A helical minibinder against a Leviviricetes coat protein

The target was a coat protein from the Leviviricetes, a class of RNA viruses that infect bacteria. Its binding site spanned a face of β-strands and the helices beside it.

Target sequence: MALSDPQSVNLTGTAASLPRTGGPVNGSGSFQSNDGTLSLEVKLSNTKRSSGIYRATIKKYSPNPLDTSVNVPVNASVFVGFNRPLQGFTVAEMVTALNGLVANLQAGTNANLQKFLGGES

The starting binder was a 63-residue design that met this site with two helices.

Starting sequence: DSEEEEKQWKEQKELMKVAAEALAKILKALAAGGDEKLLEFIKAAVEYVYKFLDEEDKKRKAQ

The two are predicted to dock like this:
Amino acid sequence: MALSDPQSVNLTGTAASLPRTGGPVNGSGSFQSNDGTLSLEVKLSNTKRSSGIYRATIKKYSPNPLDTSVNVPVNASVFVGFNRPLQGFTVAEMVTALNGLVANLQAGTNANLQKFLGGES
Amino acid sequence: DSEEEEKQWKEQKELMKVAAEALAKILKALAAGGDEKLLEFIKAAVEYVYKFLDEEDKKRKAQ
């Protein structure tokens, strides 16, 4: 199966189809690099809860560990988001939490981030 | 109530901008080896979120 054709069609159409059906606070969009190896997804929802997600996806080919003469497609993603009730948590509290998490991950020149991504606890 | 809906939208915009900047900081750590393609993508991705939110805001004002 040719990966280039399905990927180019799917990503450019997603935002147009979703905003038409959602209310003023529901929407999504996507963006990708020209070669399709980097992509971004944005989703917002404000129905029973206020939420948003911002996801980056990275695609590449990697040697098959069982046969290193063959490359296989792989992907990974990283995302940040929030999810809160419509009342009870202020924006200031949520901003403090998000900024605090990032500061913790970046402490010591990204020491905790590197441990987290490496599977260490 | 339209005042409550407007407040919820303003709050959601603010949180999404903070989330976008947070993800950008994390991705920059991954690009520490000088991956120019990733760095350019991060810049474009943050700009895309601001554009996306601005367009959603215009849709709400057109109602």

All structures and binding effects described here were predicted by computation, and none was measured in a laboratory. Each variant carried one substitution and was compared with the current lead, initially the starting design.

1. E40N was expected to leave affinity about unchanged. Neither glutamate nor asparagine at this position in the binder's second helix made steady contact with the target, so removing the charge disturbed no direct interaction. The starting design remained the lead.

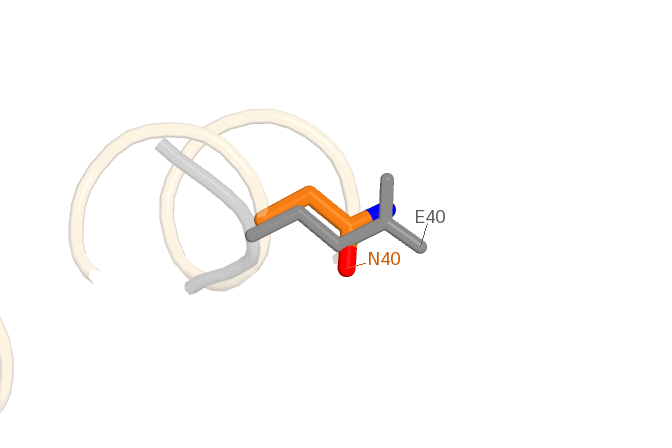
E40N, with no target residue close enough to draw; in the close-ups, old side chains are gray, new ones orange and target residues blue. Throughout, dashed lines are the polar contacts of just the one model drawn; the text counts only contacts that most of the models share.

2. A22L, in the first helix, was expected neither to help nor to hurt appreciably. Alanine had rested against target V80, whereas leucine reached L98 and V102 on a target helix. Trading one nonpolar contact surface for another apparently brought no net gain, and the alanine was kept.

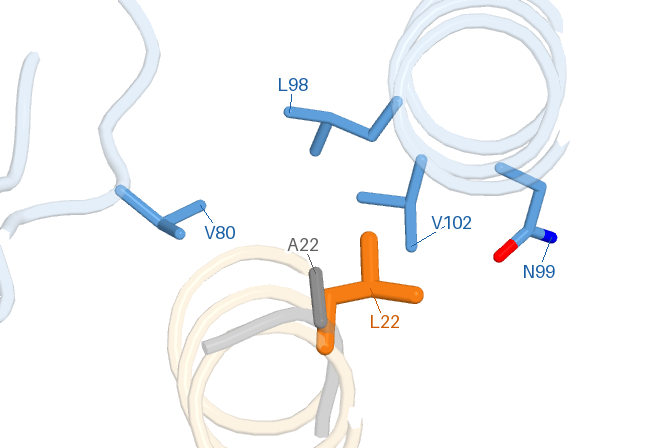
A22L with target V80, L98, N99 and V102.

3. K25E was expected to reduce affinity sharply. The lysine, in the first helix, had lain along target V102 and Q106, and the variant could not be placed reliably on the target. Lysine offers a long hydrocarbon stem as well as a charge, so glutamate may have both shortened that surface and brought a carboxylate too near the valine. The lead kept K25.

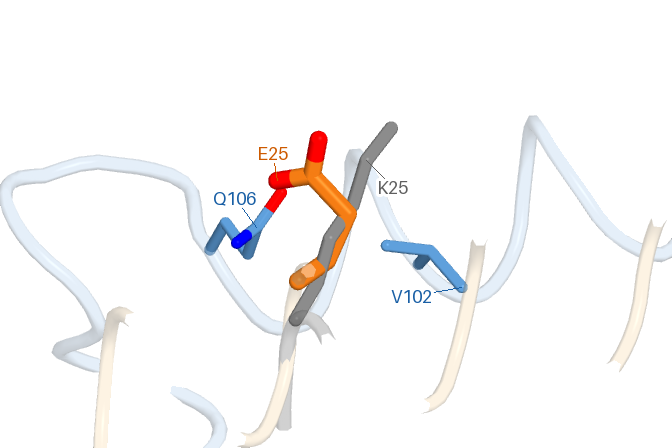
K25E overlaid on the earlier design's pose, with target V102 and Q106.

4. The substitution E11K was expected to hurt binding severely. Glutamate in the first helix had formed a salt bridge with target R84 and touched V91; with lysine, no dependable binding mode emerged. Replacing an attractive charge pair with two neighbouring positive charges was the likely cause, and the variant was dropped.

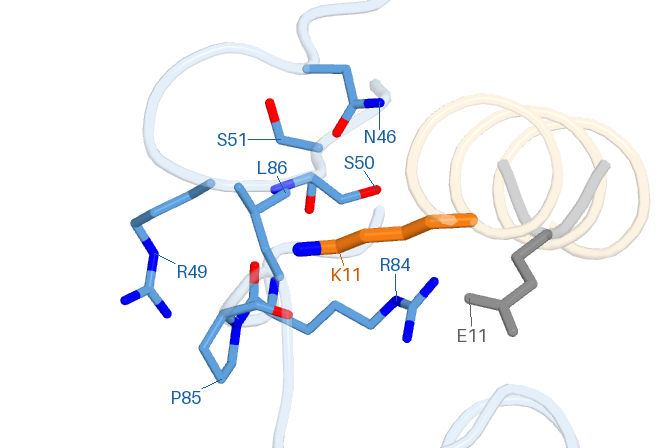
E11K overlaid on the earlier design's pose, with target residues including N46, R49 and R84.

5. A20I was expected to enhance affinity. Both side chains met target Y54 from the first helix, but isoleucine probably covered more of the aromatic ring. Binder A19 and the backbone of M16 also engaged Y54, the latter through a hydrogen bond, and binder E5 reached target G22. Binder A22, L23 and A45 lost their contacts with target V80, F79 and L40, respectively. This variant became the current lead.

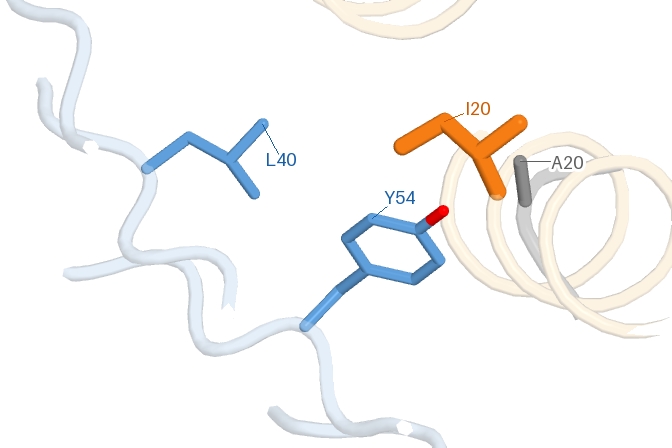
A20I with target L40 and Y54.

6. For E56Q, a large reduction in affinity was expected. The glutamate, in the second helix, had only grazed target A15, yet the variant had no well-defined bound position. That slight contact did not explain the result. Loss of the negative charge may have mattered at longer range or within the binder itself, and E56 was retained.

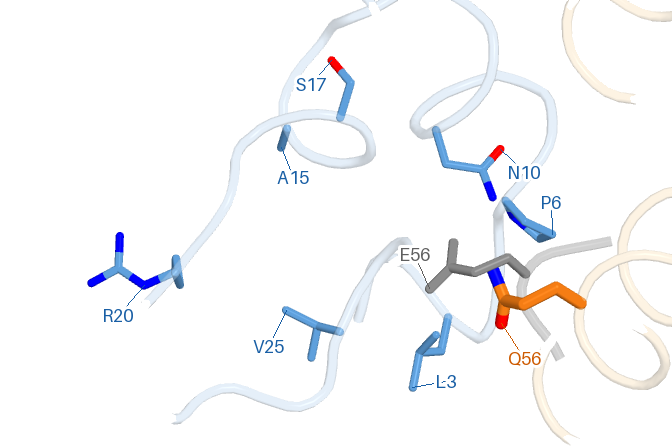
E56Q with target residues including A15, S17 and R20.

7. I20W was expected to hurt binding badly. Isoleucine had sat against target Y54, while the tryptophan variant yielded no trustworthy complex. The rigid indole was probably too bulky for a space that accepted both alanine and isoleucine. The current lead kept I20.

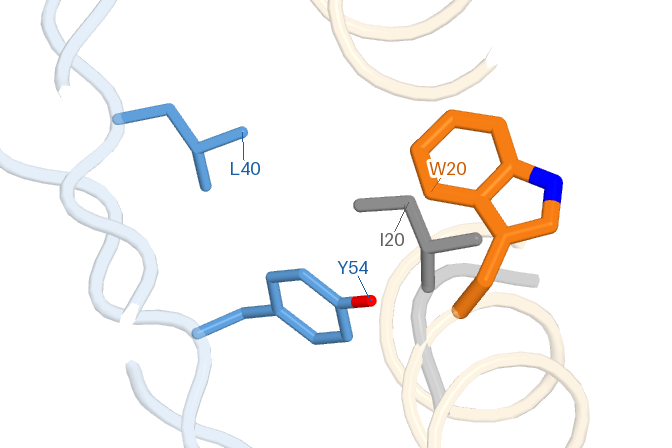
I20W overlaid on the earlier design's pose, with target L40 and Y54.

8. With Y48V, affinity was expected to fall steeply. In the current lead, this tyrosine extended from the second helix to target L11 and F31; with valine, the binder's placement became uncertain. A short, branched side chain presumably could not span that distance or replace the ring's broad surface against F31. The substitution was not adopted.

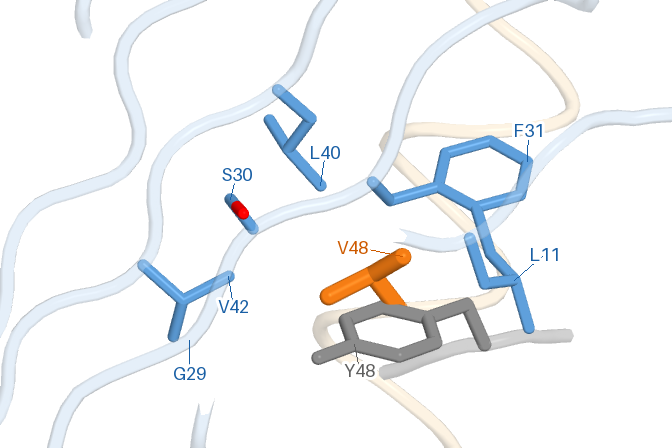
Y48V overlaid on the earlier design's pose, with target residues including L11, F31 and L40.

9. A19L was expected to help. From the first helix, alanine had touched target Y54 and F82. Leucine kept both and added I53, V80, G81 and L98, suggesting that it filled a hydrophobic hollow between the target's strands and helix. Farther along the binder, Q8 gained a backbone hydrogen bond to target N46 and a contact with L86, and W9 met target L44. The variant, carrying both I20 and L19, took over as the current lead.

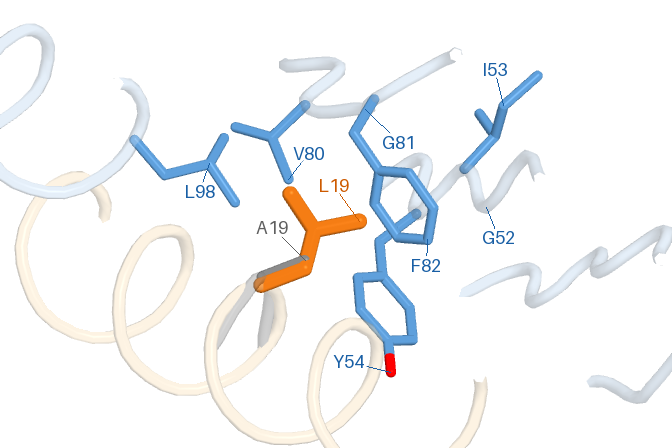
A19L with target residues including I53, Y54, V80, F82 and L98.

10. Little change in affinity was expected from E5S. Near the binder's N terminus, glutamate had touched target G22 and hydrogen-bonded to the backbone of G23, whereas serine merely brushed both glycines. Binder Q8 also lost its links to target N46 and L86. These peripheral interactions seemed to contribute little, and the lead was unchanged.

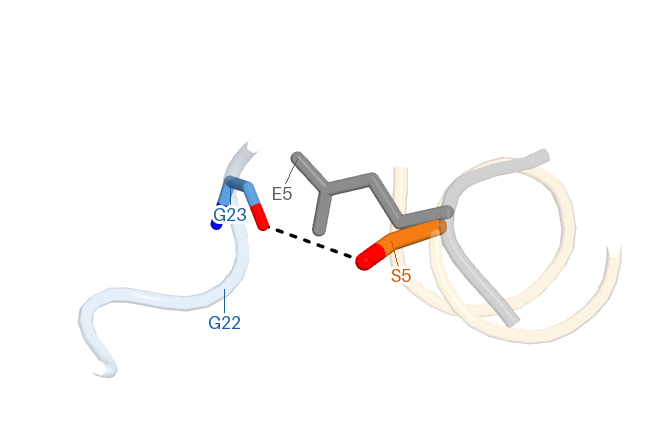
E5S with target G22 and G23.

11. The substitution V49G was expected to enhance affinity. Valine in the second helix had pressed against target Y54, and glycine instead formed a backbone hydrogen bond with it. Although glycine usually destabilizes helices, removing the side chain may have given the tyrosine's hydroxyl access to the main chain. Binder Q8 exchanged its backbone hydrogen bond to target N46 for a side-chain one and lost L86. Binder Q12 bonded to the backbone of target S45, and binder M16 shifted from target G52 to V42. G49 joined I20 and L19 in the new lead.

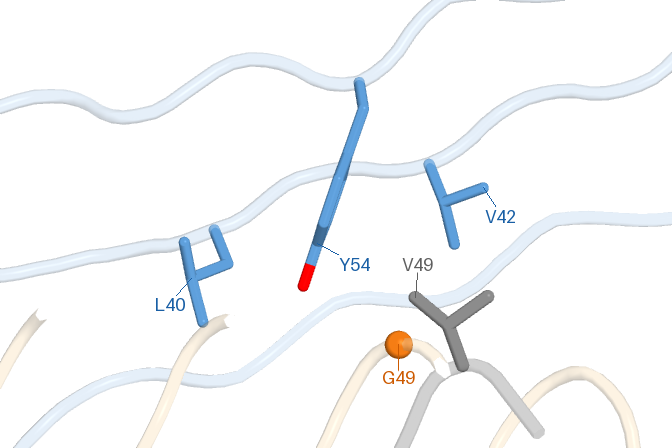
V49G with target L40, V42 and Y54.

12. V18F was expected to reduce affinity greatly. Valine in the first helix had nestled against target V95 and L98, but no convincing bound arrangement was found with phenylalanine. Closely apposed helices leave limited room, and the ring probably crowded this junction despite being nonpolar. V18 stayed in the lead.

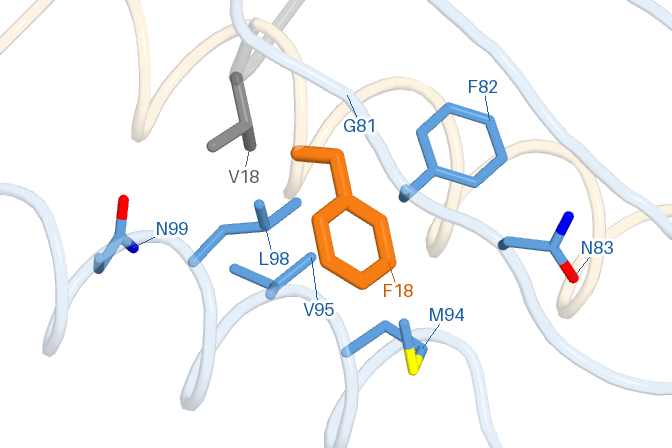
V18F overlaid on the earlier design's pose, with target residues including F82, M94, V95 and L98.

13. I20A, which restored the original residue, was expected to hurt. Alanine still touched target Y54, but the hydrogen bonds from binder Q8 and Q12 disappeared. Binder M16 moved from target V42 toward G52 and F82, and binder L19 gained contact with Y54. Together with variants 5 and 7, this suggested that position 20 suited a medium-sized side chain, even with L19 and G49 present. Isoleucine was retained.

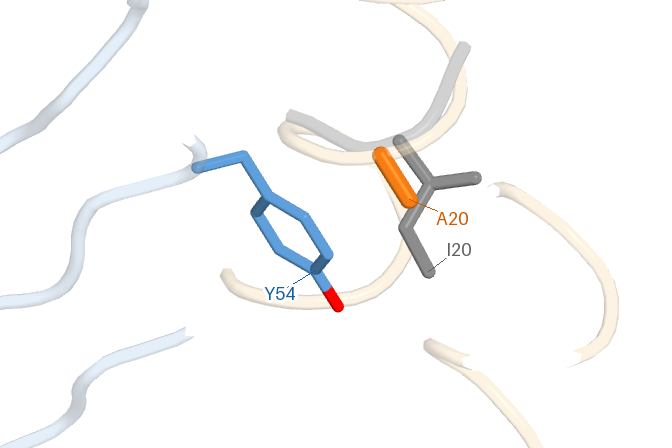
I20A with target Y54.

14. A severe loss of affinity was expected from L15K. The leucine, in the first helix, had lain among target F82, V91 and M94, and the lysine variant did not settle into a reliable complex. Burying a charged amine in this nonpolar cluster would likely cost hydration with little in return. The current lead kept L15.

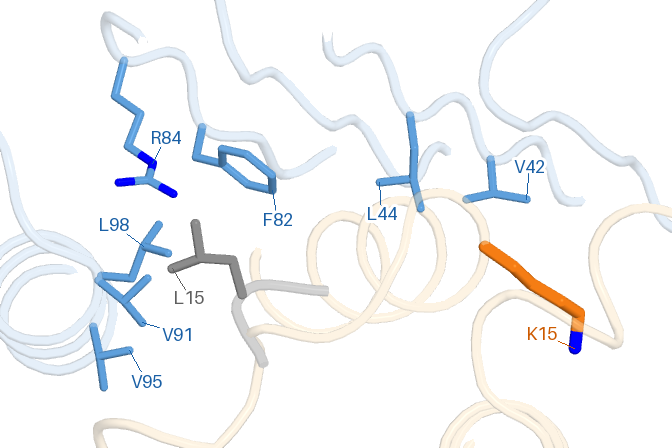
L15K overlaid on the earlier design's pose, with target residues including F82, R84, V91 and L98.

15. K37Y was expected to have little effect on affinity. Lysine in the second helix had made a salt bridge with target D35, a hydrogen bond with T37 and a contact with L38; tyrosine only skimmed target V9. Binder F41 shifted from target S39 and L40 toward T37 and I58, and binder L27 lost target A56. The lysine's polar bonds may have been worth little in competition with water, or the rearrangement may have offset their loss. The variant was not carried forward.

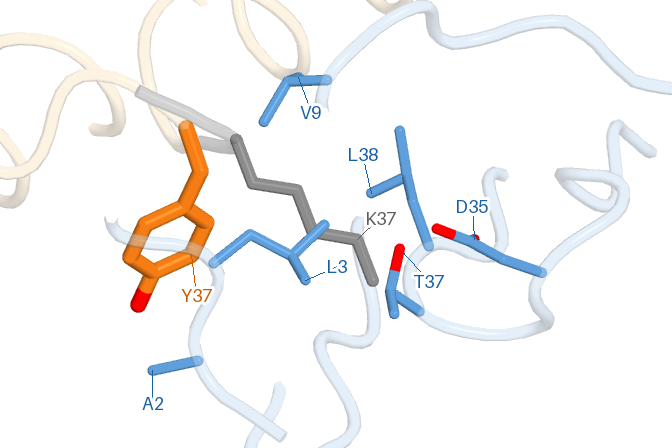
K37Y with target residues including V9, D35, T37 and L38.

16. With F41H, affinity was expected to stay about the same. Phenylalanine in the second helix had contacted target L11, L38, S39, L40 and A56. Histidine kept L38 and both touched and hydrogen-bonded to target T37. Binder K37 lost its contacts with target T37 and L38, while binder E47 reached target L11. The new interactions may have compensated for the smaller nonpolar surface. The lead retained F41.

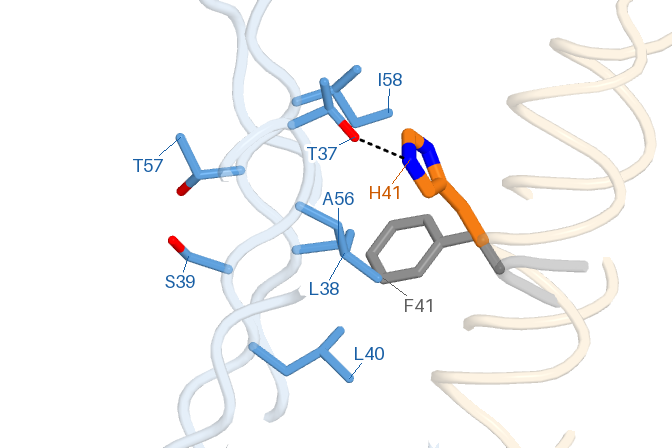
F41H with target residues including T37, L38, L40 and A56.

The best design overall was variant 11, which combined A19L, A20I and V49G. Its interface was modelled with confidence, and it was expected to bind far more strongly than the starting design.

Final sequence: DSEEEEKQWKEQKELMKVLIEALAKILKALAAGGDEKLLEFIKAAVEYGYKFLDEEDKKRKAQ

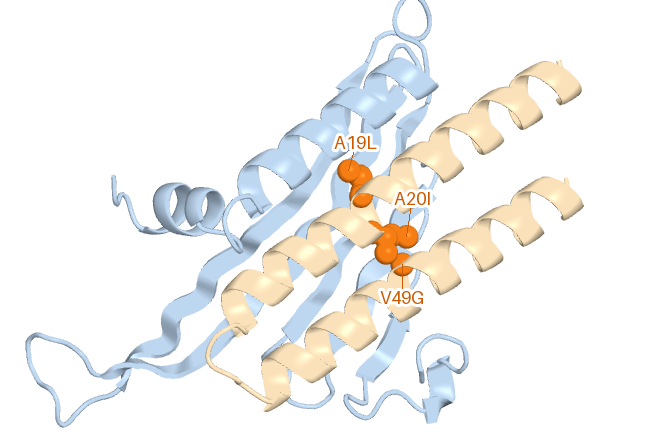
The final complex, with the target pale blue, the binder pale orange and the side chains that differ from the start shown as orange spheres.

Against this target, the predictions favored closely fitted aliphatic side chains along the binder's first helix. L15 suited the target cluster of F82, V91 and M94, a compact V18 suited target V95 and L98, and L19 reached target V80, F82 and L98. Around target Y54, the preferred arrangement was isoleucine at binder position 20 and glycine at 49, which offered its backbone for hydrogen bonding. The second helix also favored tyrosine over valine at position 48, against target F31.

Among charged binder residues, the predictions favored E11 opposite target R84, K25 along target V102 and Q106, and E56, although its role was unexplained. Binder positions 5, 22, 37, 40 and 41 each tolerated the one alternative tried. The changes to avoid, by these predictions, were large aromatic rings at 18 or 20, alanine at 20, a charge at 15, a short side chain at 48, charge reversal at 11 or 25, and loss of the acid at 56.